Interviewer: The target is peptidoglycan-binding protein CsiV from Acidiferrobacter: MRRIVLIAAATLGLAAQAWAASPRLYEVDVLVFANHLRKLDGNEHWNQEKITPIAGFKKALSPSHGLPQGSQLAVAQSILARHPHYTILAARSWVQNVIALRKTKAVRITSRRDGRLKGVIRVFQWRLMHVALDLHYTPDATTHSSRQATVYQMVESRPVALRATNYFDHPKFGVLVRVVPYTGPVAPPH

The starting minibinder is: MIINISGIEYELTDGDVDELMSLALQVFNAADEDEVEALEARIKEILLRTSLQSEEEKKGFPRVNIGLVLVVYVELRVGLAAQQ

Folding the sequences together gives this model.
Amino acid sequence: MRRIVLIAAATLGLAAQAWAASPRLYEVDVLVFANHLRKLDGNEHWNQEKITPIAGFKKALSPSHGLPQGSQLAVAQSILARHPHYTILAARSWVQNVIALRKTKAVRITSRRDGRLKGVIRVFQWRLMHVALDLHYTPDATTHSSRQATVYQMVESRPVALRATNYFDHPKFGVLVRVVPYTGPVAPPH
Amino acid sequence: MIINISGIEYELTDGDVDELMSLALQVFNAADEDEVEALEARIKEILLRTSLQSEEEKKGFPRVNIGLVLVVYVELRVGLAAQQ
């Protein structure tokens, strides 16, 4: 009993200090959608000569949650889901520290069962907060071998605005990202 | 109303908000790509006019597509809710 009380107090003290000293926890919300309406013409480049492996995919963390109910990206998700020209490829949310890129774990972003979307996102601090995407979108993954199917790739890294909806563009698919400071509990109250 | 899209601020009149909301809904309900592209062009004109960017920064203004239309719509919804 006495040792349990001392350990609990020390643990709570360390957690409290971490929360007070570091406002680095953020909720990251991600929505990835396909655009079936966009035609590729002769001016669009989608060839596969520069399709690169997704660095860190196997070691990436897998988020367990969809978008929070009532979140702004959940509104976007509901609009897209109602229209046949668009498909939701992934909708994920998680909480992380935002630290230097070299210490940042990638987060896996996939379409669950159909293999159409594979990739990772990294959210990190370098002067400003950055989001780096490495995503492969394979529209025909459910009907063709990946070797024969067209792959569209998004490899982008740029600063993002906090508490705003940031959008990453491609003719065939798009990514919406929100990064919001997270102030939720570290441990459940007794 | 001021909205923020990917770090760019836009100062919108009530008329601008109403027009952007209507255009966005028309994009979502459009039947083909030509109709979408025409609506996106109209949205781009409004965003360029209302942008608080310098004229030099406006030269790099992004292509308006369904993703940006969604962002505009969501940010307008947020801004309207905050006024109430």

Designer: All structures and binding effects here are model predictions, so experiments might show otherwise.

Interviewer: What does E75N, in the binder's fourth helix, do?

Designer: It leaves predicted binding about the same, so the parent sequence stays. Glu75 hydrogen-bonds to the backbone of target Thr165 and forms a salt bridge with target Arg178. The shorter, neutral asparagine only grazes Thr165, which suggests those polar links are dispensable in this background.

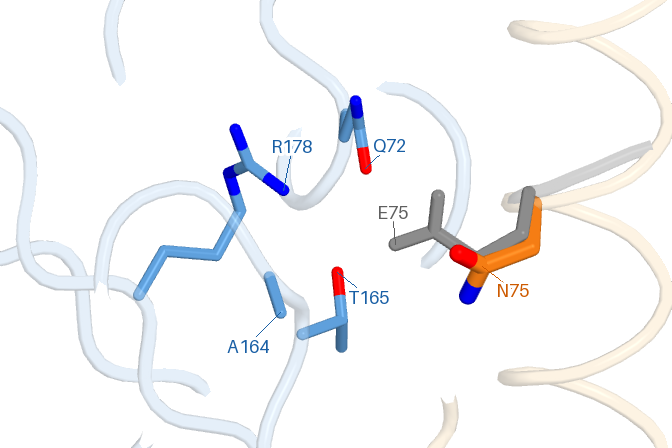
E75N is shown with the old side chain in gray, the new one in orange, and target Gln72, Ala164, Thr165 and Arg178 in blue. Dashes in these pictures mark polar contacts in a single prediction; the text counts only contacts that most of the models share.

Interviewer: And I66L, in the same helix?

Designer: The candidate is level by the score and is set aside. Isoleucine and leucine both rest against target Phe33, Asn35 and Tyr86, so this largely aromatic patch seems to accept either branching pattern.

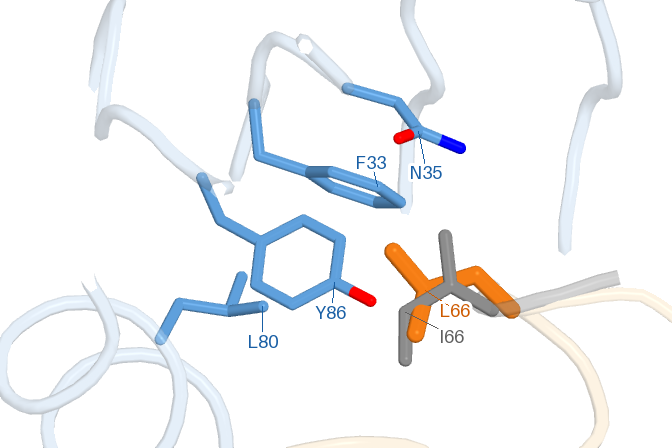
I66L is shown with target Phe33, Asn35, Leu80 and Tyr86.

Interviewer: How does D32Y, in a binder loop, fare?

Designer: There is no clear predicted change, and Asp32 stays. The aspartate only brushes target Leu37, and tyrosine finds no lasting partner, so its ring apparently adds little useful surface.

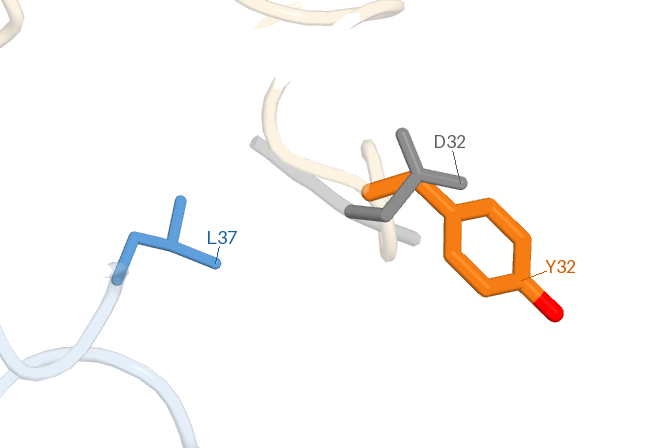
D32Y is shown with target Leu37.

Interviewer: What about I5V, in the binder's first strand?

Designer: It is a large predicted gain, and this candidate becomes the parent sequence. Ile5 has no stable target contact and Val5 merely skims target Thr165, so the direct contacts explain little. Elsewhere, binder Ser6 gains a backbone-to-backbone hydrogen bond with Thr165, binder Asn4 meets target Ala164, and binder Arg77 meets target Val75. The smaller side chain may let the strand and adjoining loop settle closer to the target.

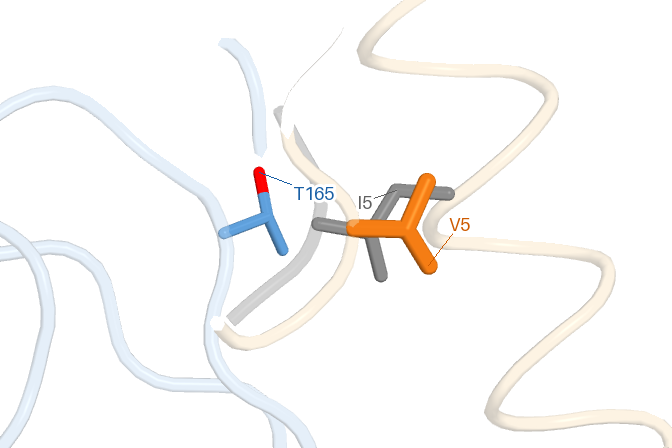
I5V is shown with target Thr165.

Interviewer: What happens with E40W, in the binder's second helix?

Designer: It is predicted to weaken binding greatly and is dropped. In the parent sequence, Glu40 forms a salt bridge with target Arg38, whereas the bulky, uncharged tryptophan holds no contact. Binder Ser6 also loses its hydrogen bonds to target Arg158, Thr165 and Tyr167, so the disturbance seems to reach well beyond the charge pair.

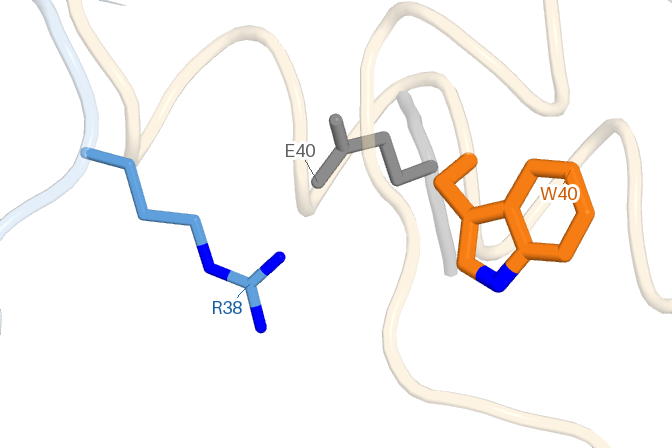
E40W is shown with target Arg38.

Interviewer: Back at binder position 75, what does E75Y give?

Designer: A predicted loss, so glutamate remains. Tyrosine gives up the hydrogen bonds to target Thr165 and the salt bridge to target Arg178, with no lasting contact in their place. Binder Asn4 and Ser6 lose contacts too. Since asparagine is tolerated in the starting sequence, the ring's bulk may matter more than the missing charge.

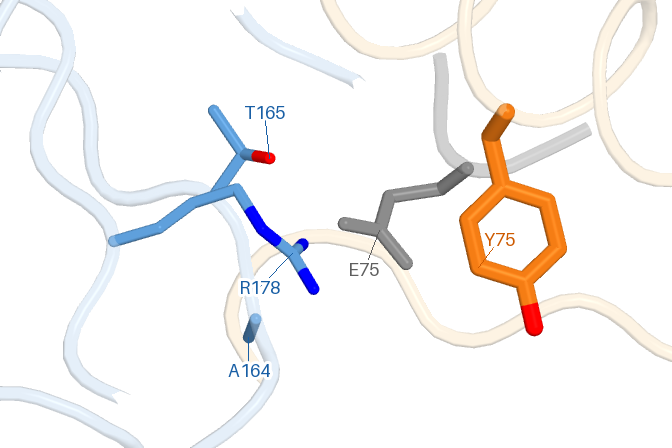
E75Y is shown with target Ala164, Thr165 and Arg178.

Interviewer: How about N65H, in the loop before the binder's fourth helix?

Designer: By the model, this candidate is far less likely to bind, and it is discarded. Asn65 hydrogen-bonds to target Tyr167 and Asp169, while histidine engages only Asp169. The salt bridge from binder Arg63 to Asp169 also disappears. The compact amide probably spans these target residues in a way the ring cannot.

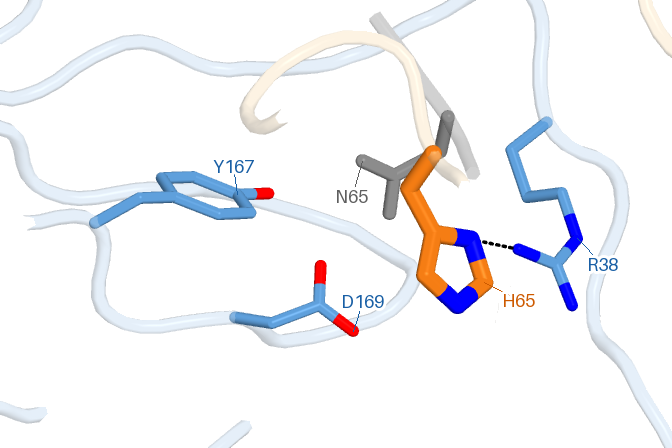
N65H is shown with target Arg38, Tyr167 and Asp169.

Interviewer: And G67Y, early in the binder's fourth helix?

Designer: It is far inferior by the score, so Gly67 stays. Glycine lies lightly against target Phe33, Tyr167 and Leu176. Tyrosine presses against target Phe33, Tyr167, Asp169, His170, Phe173 and Gly174, and hydrogen-bonds to the backbone of His170 and Phe173. Yet binder Ser6, Ala30 and Arg63 lose polar links. Making room for the ring may shift the whole binder, costing more than the added contacts return.

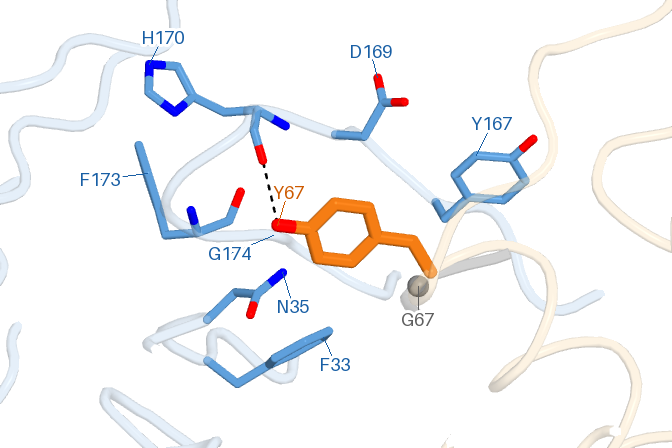
G67Y is shown with target Phe33, Asn35, Tyr167, Asp169, His170, Phe173 and Gly174.

Interviewer: What does the neighbouring swap, L68I, do?

Designer: It is predicted to weaken binding and is not kept. Either side chain only grazes target Tyr167, so that contact does not explain it. Isoleucine branches close to the backbone and suits helices less well, which might be why binder Asn65 loses its hydrogen bond to Tyr167 and binder Arg63 its salt bridge to target Asp169.

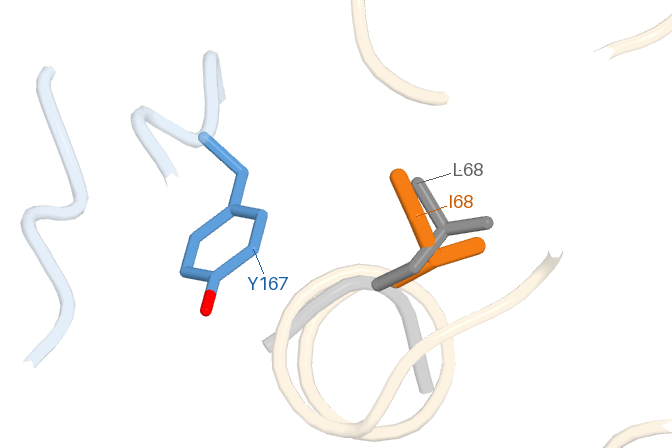
L68I is shown with target Tyr167.

Interviewer: Returning to the binder's first strand, what about N4H?

Designer: That brings a large predicted loss, and Asn4 is retained. Asparagine nestles against target Ala164, but histidine makes no lasting contact, and the backbone hydrogen bond between binder Ser6 and target Thr165 goes as well. The larger ring may not fit where the chains run close together.

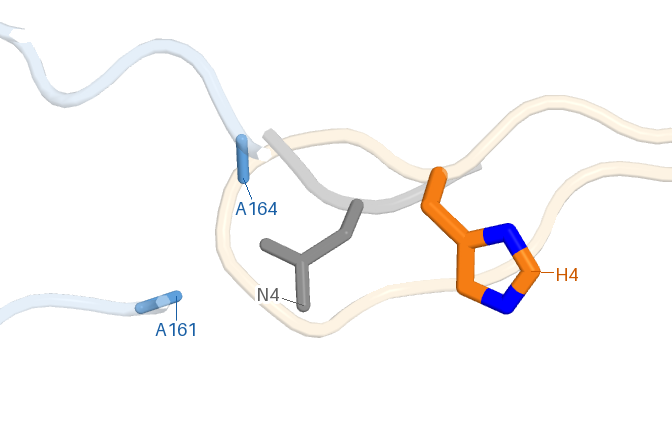
N4H is shown with target Ala161 and Ala164.

Interviewer: How does R77L, further along the binder's fourth helix, compare?

Designer: It is inferior by the score, so the parent sequence stands. Arg77 lies against target Val75, which leucine hardly reaches. Arginine's long hydrocarbon stem can cover a nonpolar neighbour, so reach may count for more here than overall hydrophobicity.

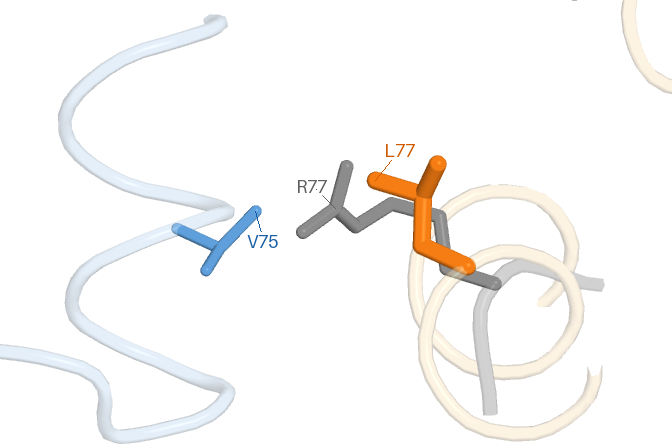
R77L is shown with target Val75.

Interviewer: What comes of N65E in the binder's loop?

Designer: The model makes it less likely to bind, and Asn65 stays. Glutamate keeps the hydrogen bond and packing with target Tyr167, but trades the bond to target Asp169 for a close pairing of negative charges. Repulsion probably contributes, and, like histidine, it preserves only part of asparagine's bridge.

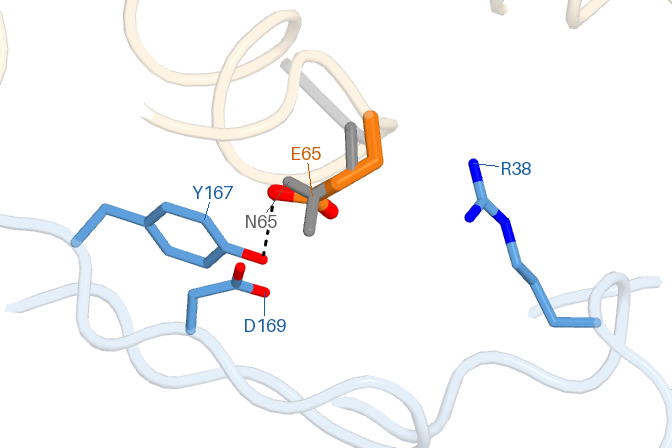
N65E is shown with target Arg38, Tyr167 and Asp169.

Interviewer: And V78Q, in the binder's fourth helix?

Designer: It roughly ties with the parent sequence by the score and is not adopted. Valine leans on target Gln72, whereas glutamine hydrogen-bonds to target Arg178 and the backbone of target Arg163. Meanwhile binder Asn4 and Ser6 lose their links to target Ala164 and Thr165, so the changes may cancel.

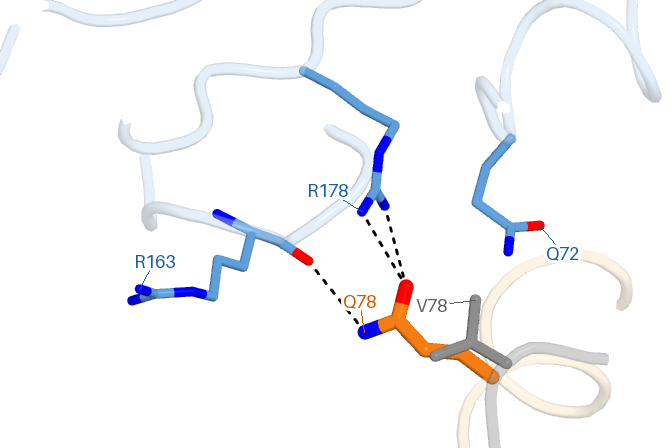
V78Q is shown with target Gln72, Arg163 and Arg178.

Interviewer: What does V71A do in that helix?

Designer: It is predicted to strengthen binding and joins I5V in the parent sequence. Valine and alanine both sit against target Thr165, but with alanine, binder Glu75 also fits against target Ala164 and Thr165. The smaller side chain plausibly lets the helix draw nearer this stretch, although binder Leu70 loses touch with target Phe33.

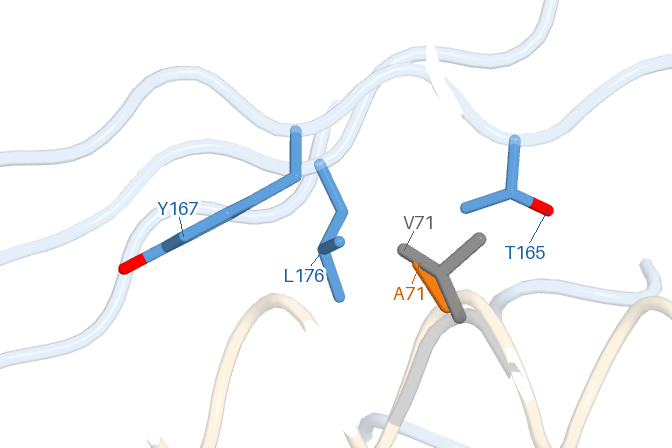
V71A is shown with target Thr165, Tyr167 and Leu176.

Interviewer: What about V27Q, in the binder's first helix?

Designer: Predicted binding hardly moves, and Val27 stays. Both residues make only glancing contact with target His83, so polarity seems to matter little here.

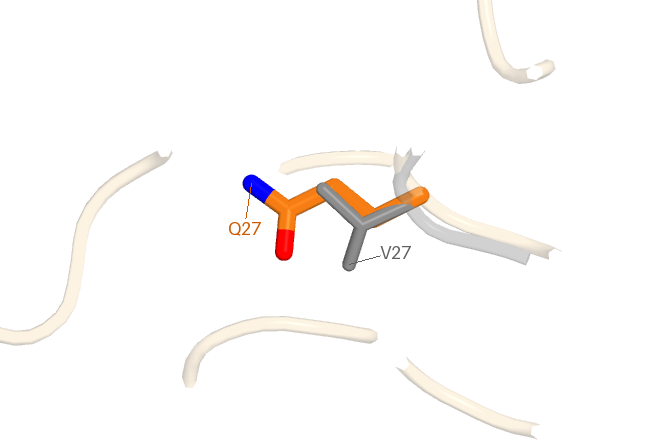
V27Q is shown with no target residue close enough to be drawn.

Interviewer: And A31S, in the binder loop that follows?

Designer: It comes out even by the score, so alanine remains. Either residue hydrogen-bonds to target His85 through its own backbone, which presumably leaves serine's hydroxyl little to add.

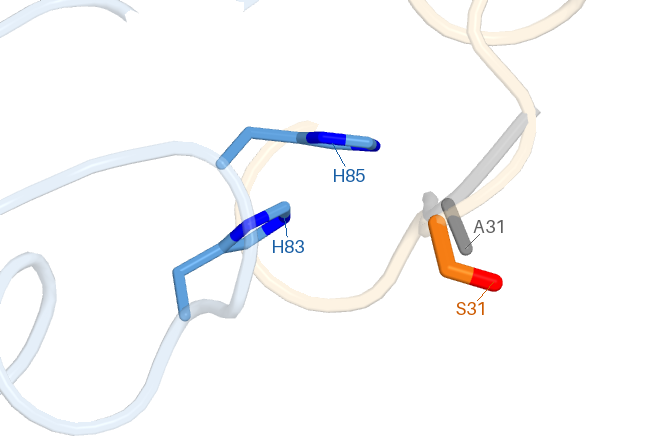
A31S is shown with target His83 and His85.

Interviewer: How does I66M fare, back in the binder's fourth helix?

Designer: By the model it is about as likely to bind, and it is not carried forward. Ile66 touches target Phe33 and Tyr86, while methionine keeps only Tyr86. Together with leucine, this suggests some latitude in hydrophobic shape.

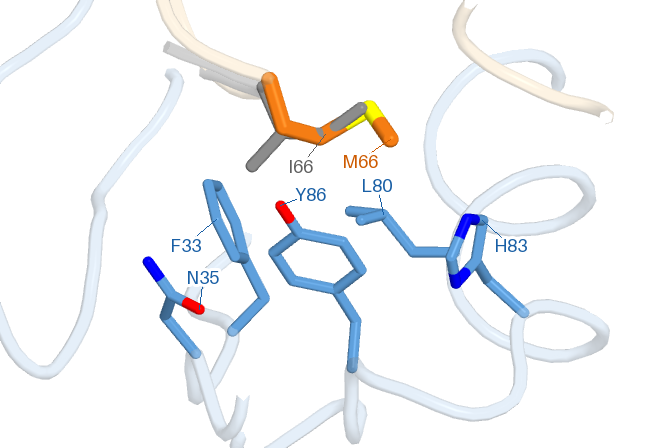
I66M is shown with target Phe33, Asn35, Leu80, His83 and Tyr86.

Interviewer: What does E40D do in the binder's second helix?

Designer: It makes no real predicted difference, so Glu40 stays. In this background neither acid holds a target contact. The earlier salt bridge to target Arg38 therefore looks optional, and tryptophan's predicted loss may reflect its bulk or the removal of negative charge.

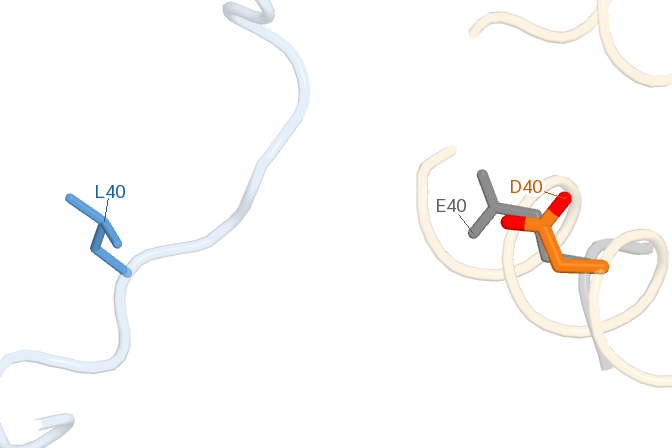
E40D is shown with target Leu40.

Interviewer: Which candidate is best overall?

Designer: The one carrying I5V and V71A, which is far superior to the start by the score and has a confidently predicted interface: MIINVSGIEYELTDGDVDELMSLALQVFNAADEDEVEALEARIKEILLRTSLQSEEEKKGFPRVNIGLVLAVYVELRVGLAAQQ

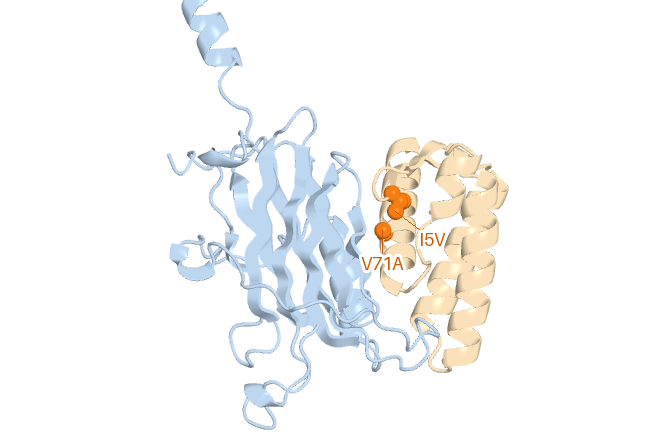
The final complex is shown with the target in pale blue, the binder in pale orange, and the side chains changed by I5V and V71A as orange spheres.

Interviewer: What does this target want from a binder?

Designer: The predictions favor a helix with a nonpolar face. Binder Ile66, Leu70 and Tyr73 cover a target surface that includes Phe33, Ile79, Leu80 and Tyr86, with leucine or methionine also accepted at 66, while the long binder Arg77 reaches target Val75.

They also favor compact residues beside target Ala164 and Thr165, namely binder Asn4, Val5 and Ala71, with binder Ser6 pairing backbone to backbone. Binder Asn65 is preferred for bridging target Tyr167 and Asp169, alongside the salt bridge from binder Arg63. Binder Glu75 pairs with target Arg178, though that charge may be dispensable.

The predictions disfavor rings at binder positions 4, 40, 65, 67 and 75, an acid at 65, isoleucine at 68 and leucine at 77. Against this target, a close fit appears to count for more than added bulk.